# Side-chain edits in a minibinder for sorghum acireductone dioxygenase 1

The target was acireductone dioxygenase 1 from Sorghum bicolor.

Target sequence: MDDSEEDQRLPHHRDPKEFIPLDKLSELGIISWRLNPDNWENDENLKKIREARGYSYMDICDVCPEKLPNYEIKIKNFFEEHLHTDEEIRYCLEGSGYFDVRDENDQWIRVAVKKGGMIVLPAGMYHRFTLDNENYIKAMRLFVGEPVWTPYNRPHDHLPARKEYLDKLLKPEGQAVEAR

Starting binder: QYENMTPAEREAELKALLRKALFYQRKVKALFEEADSYSDMTPEQKELNDRYLVKSIKYLVAYYALLRAQ

Backbone model:
Amino acid sequence: MDDSEEDQRLPHHRDPKEFIPLDKLSELGIISWRLNPDNWENDENLKKIREARGYSYMDICDVCPEKLPNYEIKIKNFFEEHLHTDEEIRYCLEGSGYFDVRDENDQWIRVAVKKGGMIVLPAGMYHRFTLDNENYIKAMRLFVGEPVWTPYNRPHDHLPARKEYLDKLLKPEGQAVEAR
Amino acid sequence: QYENMTPAEREAELKALLRKALFYQRKVKALFEEADSYSDMTPEQKELNDRYLVKSIKYLVAYYALLRAQ
């Protein structure tokens, strides 16, 4: 039976910001690159990023009803607000999706990840993931060493990764008044 | 030369490295806005894109190396 009828992505009368400037993403500690996904196996720029950041592990995951076992459960789990104690690195090879992240005022920002887009969410950043209307993403997942995919559903503010994120990567409101 | 930086010099260098990384990221973004995709870029645009991308990586790596140093 077709599970794609259930659509968590429908608006609830709240639209995230549609265009997020690079400066804003960097203030939140997010790294992003644009790459050539059709040449990922031989892409020297991808190799340079992986070497420079230590991303020794990679795999490829297709998120769609036809290819992902337990799709409906997994999609709901992806949309639970959580953090990881490691960076979350995703490179969109096909399709698209949204990462919702919290800004410095704890407000949702929706970041679109499209074909060719690579995004790095810092450890300790609360976020969630959802597909868009296309209902498909093929993503490369990267990690430093052996992956630990454990999500910590909010709240988990006691974790060292959360404290380090707030202290070093997120620019506190008021402290960065002139540094925008 | 991280071990010889004052806190003020360290902060200034972090700021400079991040600004350089963002400058080159904006250059890459502008090329994608002109061409819509990498495959639609001219050979000249592809060469610029790849050069800017390498520079953005260089400065971002330096930024995080300094950030983690003490």

All structures and binding changes described here were computed predictions, not laboratory measurements.

Round 1. Let's talk about Q25->K, in the binder's first helix. It hurt predicted binding to the target. Q25 had hydrogen-bonded to the backbone of target S32. Lysine kept that bond and added packing against target L22, but binder D50 lost its hydrogen bond to target N45. A neutral amide may have suited this strand better than a charged amine, although the local contacts alone did not explain the decline.

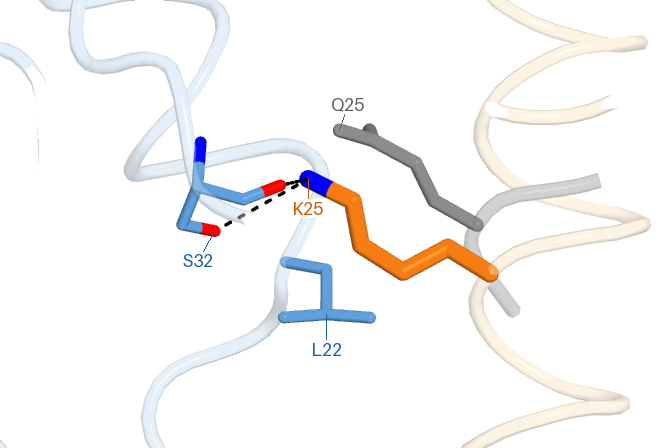
Q25->K beside target L22 and S32, with the old side chain in gray, the new one in orange and the target's residues in blue. In every panel, a dashed line is a polar contact in that particular model; the text follows the consensus of the predictions, so the two can differ.

Round 2. For the V54->A variant, edited in the second helix, the predicted affinity declined. Valine had packed against target K48, whereas alanine only grazed target N45. The binder shifted, bringing its I57 against target N45 and its Y64 against target R53, while its D50 lost the bond to N45. Valine's branched side chain probably supplied nonpolar contact with the lysine's hydrocarbon stem that a lone methyl could not.

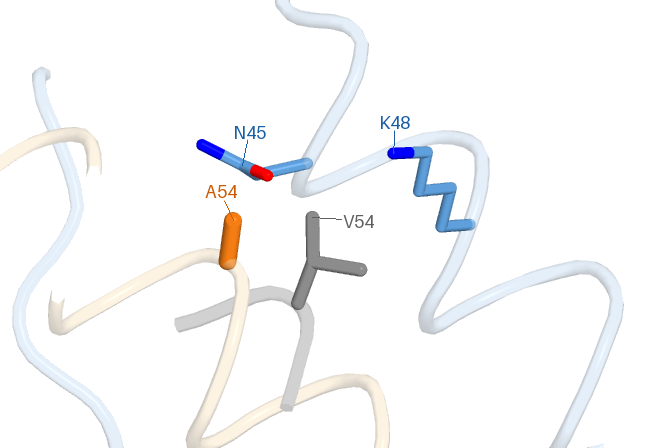
V54->A with target N45 and K48.

Round 3. The edit under evaluation was L60->F, in the second helix, and the result was a tighter predicted binder than the running best. Leucine had rested on target W33, and phenylalanine reached both W33 and I31. Binder Q25 also gained packing on target L22 and a hydrogen bond to target S32, while binder R26 lost its salt bridge to target D23. The broader ring likely covered more of the strand's hydrophobic surface. This edit was carried forward.

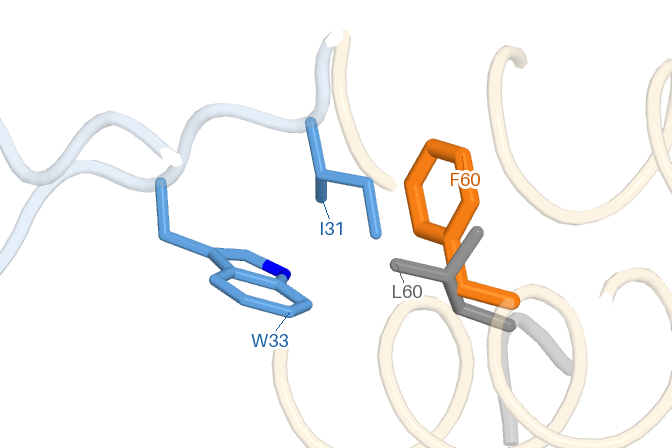
L60->F with target I31 and W33.

Round 4. Let's turn to L67->N, near the end of the second helix. It badly hurt predicted binding. Leucine had lain against target K168 and L169, but asparagine made no lasting contact. The salt bridge from binder R26 to target D23 returned without making up the loss. A short polar amide was presumably a poor partner for a leucine and the nonpolar part of a lysine.

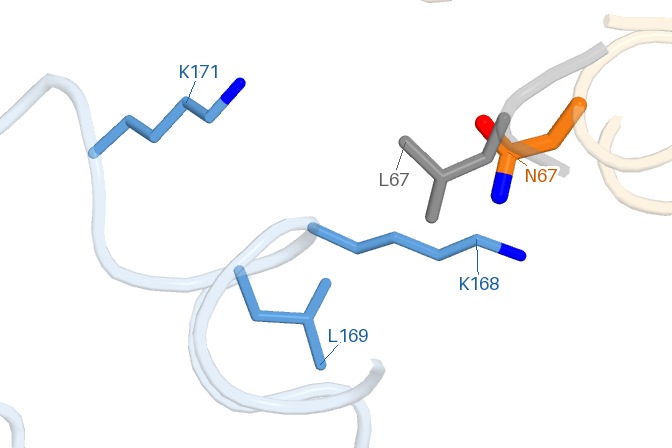
L67->N with target K168, L169 and K171.

Round 5. With F32->L, in the first helix, the computed affinity fell sharply. Phenylalanine had packed on target R34 and L35, and leucine kept only R34. Again, binder R26 regained its salt bridge to target D23. An aromatic face can lie along an arginine side chain and still reach a neighbor, which may be why a smaller hydrophobic residue was not enough.

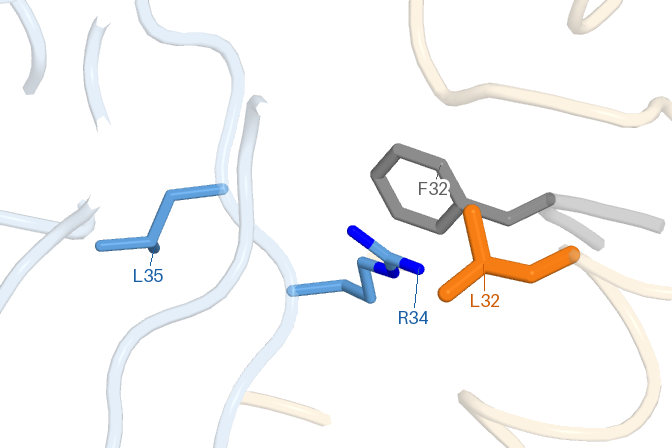
F32->L with target R34 and L35.

Round 6. Next came R26->P, also in the first helix, which gave a much looser predicted binder than the running best. Both arginine and proline packed against target L22, so the contacts did not account for the drop. Proline lacks the backbone NH needed for helical hydrogen bonding, and it may have strained the helix.

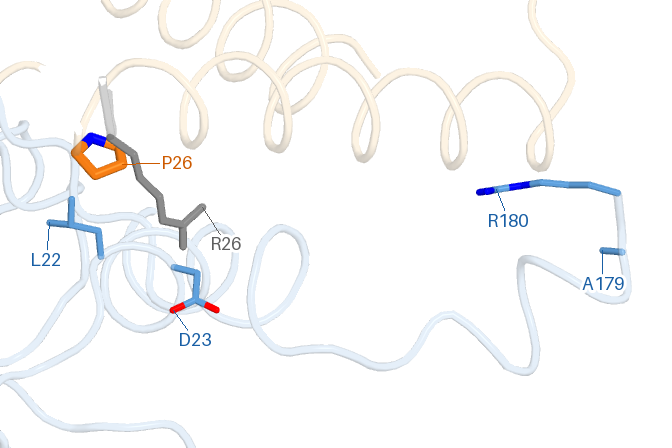
R26->P with target L22, D23, A179 and R180.

Round 7. Consider S56->D, in the second helix. It helped predicted binding. Serine had hardly reached target W33, whereas aspartate hydrogen-bonded to it, plausibly by accepting a bond from the indole NH. Binder I57 gained packing on target N45, binder V61 met W33, and binder Y64 bonded to the backbone of target I30. Binder L53 left W33, and binder L67 left target K168. The gain may have reflected both the new polar partner and this repacking. D56 joined F60 in the running best.

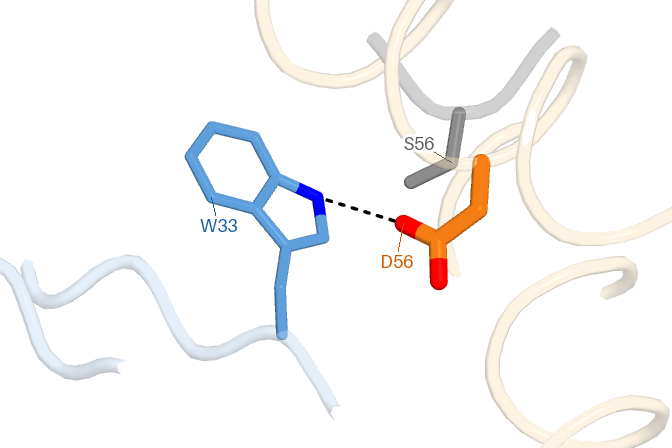
S56->D with target W33.

Round 8. For the F32->S variant, back in the first helix, the predicted affinity declined steeply. Serine replaced the ring's packing on target R34 with a hydrogen bond to the same residue. The binder moved, and although its R26 paired with target D23, its L22 came away from target L22 and D23, and its V61 from target W33. Together with round 5, this suggested that the position needed a broad aromatic surface, which neither leucine nor a small hydrogen-bonding residue could provide.

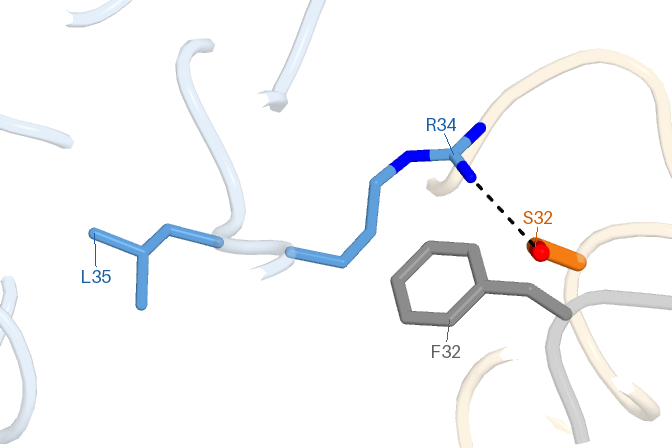
F32->S with target R34 and L35.

Round 9. The edit evaluated here was F60->Y, in the second helix, and the variant was predicted to bind far more loosely than the running best. Phenylalanine had packed on target I31 and W33. Tyrosine instead hydrogen-bonded to target S26, the binder changed position, and its V61 lost contact with target W33 and R53. The added hydroxyl probably fitted the hydrophobic patch poorly and drew the ring toward a polar partner. Of the residues tried here, the large, wholly nonpolar ring fared best.

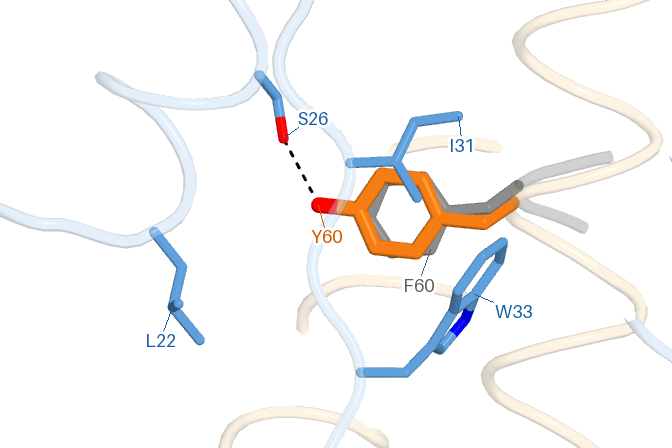
F60->Y with target L22, S26, I31 and W33.

Round 10. Let's look at L53->A, earlier in the second helix. It greatly weakened predicted binding. Leucine had spanned target L35 and N45, while alanine merely brushed N45. As the binder resettled, its R26 gained contacts with target L22 and D23, and its I57 with target K48, but its L22 and Q25 lost packing on the target's L22 region. Shortening the side chain likely removed a hydrophobic support between the target's loop and helix.

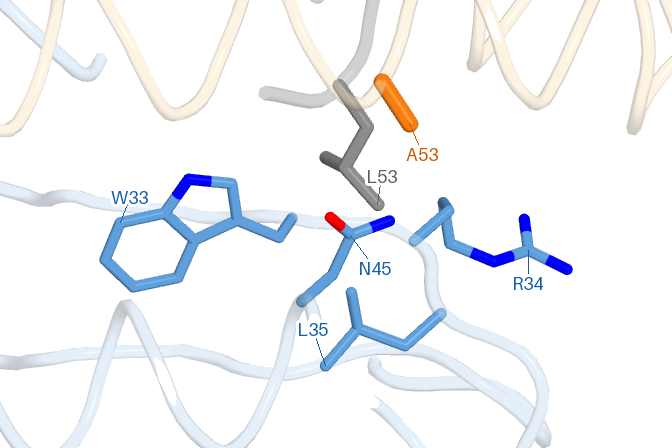
L53->A with target W33, R34, L35 and N45.

Round 11. For R68->Y, at the end of the second helix, the modelled affinity went down. Arginine had formed a salt bridge with target E87. Tyrosine packed on target E164 and L169 instead, and the backbone hydrogen bond to target K168 persisted. Binder F60 and V61 both lost contact with target W33, and binder Y64 switched its bond from the backbone of target I30 to that of G29. The new packing apparently did not repay the lost charge pair and the loosening around W33.

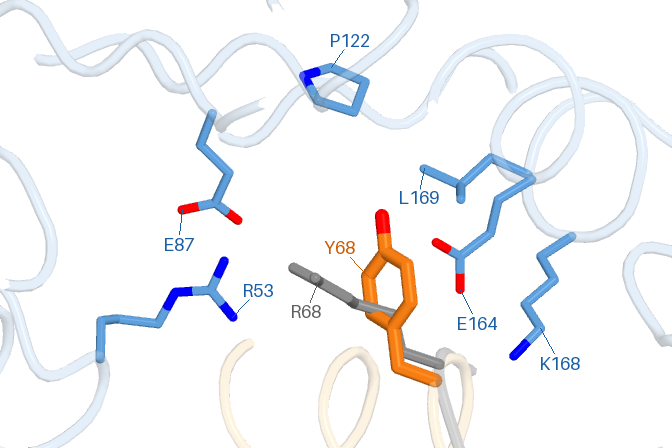
R68->Y with target R53, E87, P122, E164, K168 and L169.

Round 12. Under evaluation next was Y38->L, in the loop between the binder's helices, and it produced a much looser predicted binder than the running best. Tyrosine had packed against target N36, while leucine found no stable contact. The longer, flat side chain may have been needed to reach the target's loop, though this small change in contacts hardly explained so large a drop.

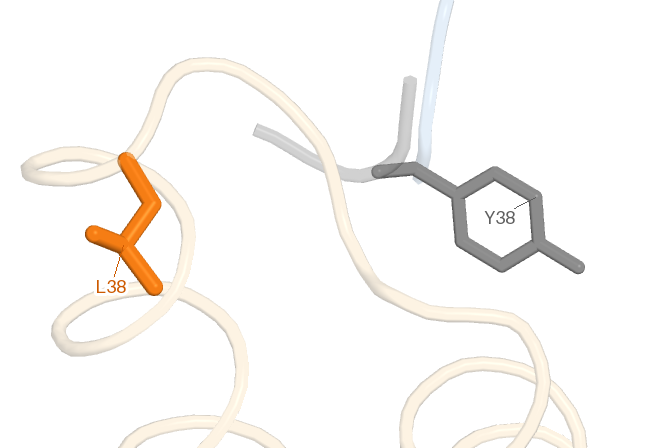
Y38->L, with the old binder laid onto the new pose and no target residue close enough to be drawn.

Round 13. Let's talk about A21->R, in the first helix. It improved predicted binding. Alanine had made no consistent contact, but arginine hydrogen-bonded to the backbone of target S32 and packed on W33. The binder shifted, gaining packing from its L22 to target S26 and its I57 to target K48, along with the salt bridge from its R26 to target D23. Binder Q25 left target L22, binder V61 left W33, and binder D56 lost its bond to W33. Arginine likely suited the strand because it could both donate to a backbone carbonyl and lie against an aromatic ring. R21 was added to the running best.

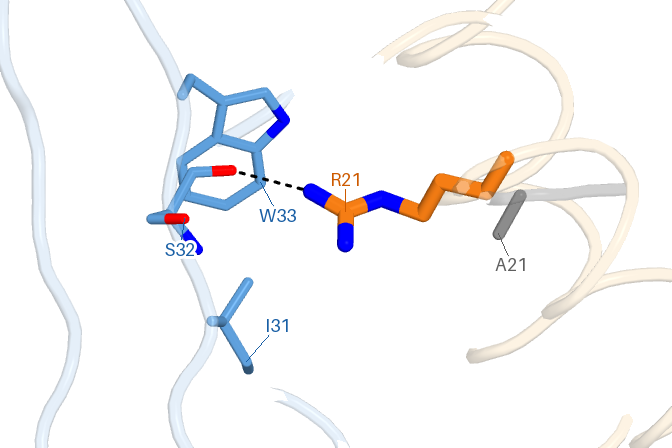
A21->R with target I31, S32 and W33.

Round 14. For the Y63->A variant, in the second helix, the predicted affinity held about steady. Neither residue made persistent contact with the target, and the only loss was the packing of binder L22 on target S26. This ring seemed to contribute little to the interface. The running best kept Y63.

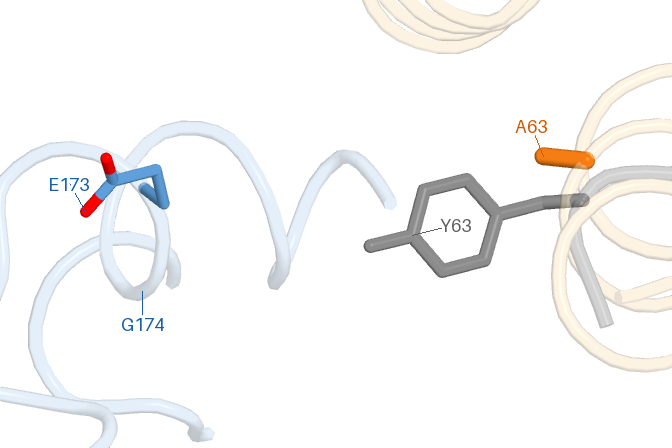
Y63->A with target E173 and G174.

Round 15. The edit examined was I57->F, in the middle of the second helix, and the resulting design was a far looser predicted binder than the running best. Isoleucine had nestled among target W33, N45, K48 and I49. Phenylalanine held none of these contacts, the binder was displaced, and its L22 lost target S26. The rigid ring was probably too bulky for a pocket that isoleucine already filled.

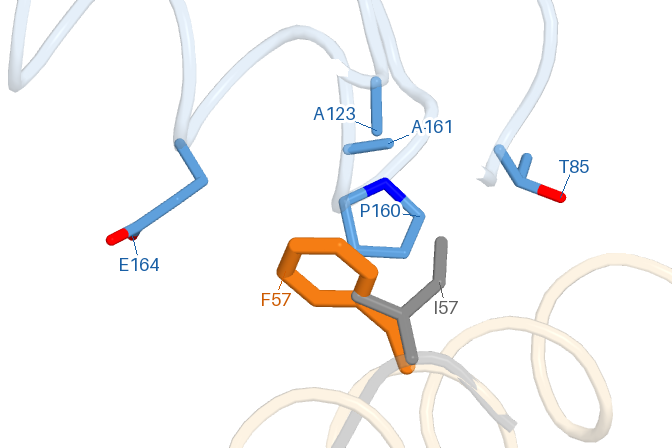
I57->F, with the old binder laid onto the new pose and target T85, A123, P160, A161 and E164 drawn.

The best design overall came from round 13 and combined L60->F, S56->D and A21->R. It was predicted to bind far better than the starting design, and its interface was modelled with confidence.

Final binder: QYENMTPAEREAELKALLRKRLFYQRKVKALFEEADSYSDMTPEQKELNDRYLVKDIKYFVAYYALLRAQ

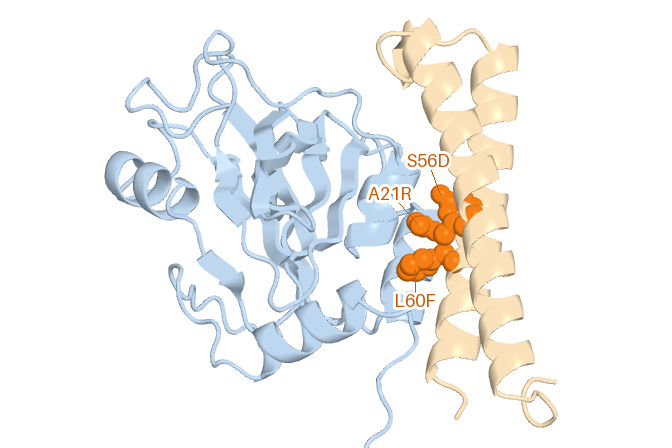
The whole final complex, with the target in pale blue, the binder in pale orange and the side chains that differ from the start as orange spheres.

The predictions favored a hydrophobic core around target W33, supplied by the binder's second helix. Position 57 suited a compact, branched isoleucine, and position 60 a nonpolar ring, which in the final model touched target I31, W33, I49, A52 and R53. Binder L53 covered target L35 and N45, and binder Y64 covered target I31 and R53. Along the target's strand, the models favored hydrogen-bond donors to the S32 backbone, arginine at binder position 21 and glutamine at 25. Aromatic residues at binder positions 32 and 38 were preferred against target R34 and N36.

Around this core, the predictions supported keeping binder V54, D56, L67 and R68, although their earlier contacts did not all survive in the final model, where R68 bonded to the backbone of target A52. Binder L22 and K29 packed on target L22, and binder R26 paired with target D23, a salt bridge that also appeared in several much weaker predicted binders. The models disfavored proline at 26, extra bulk at 57, a hydroxyl on the ring at 60, and smaller or more polar replacements for the side chains that did the packing, even when these brought a new hydrogen bond.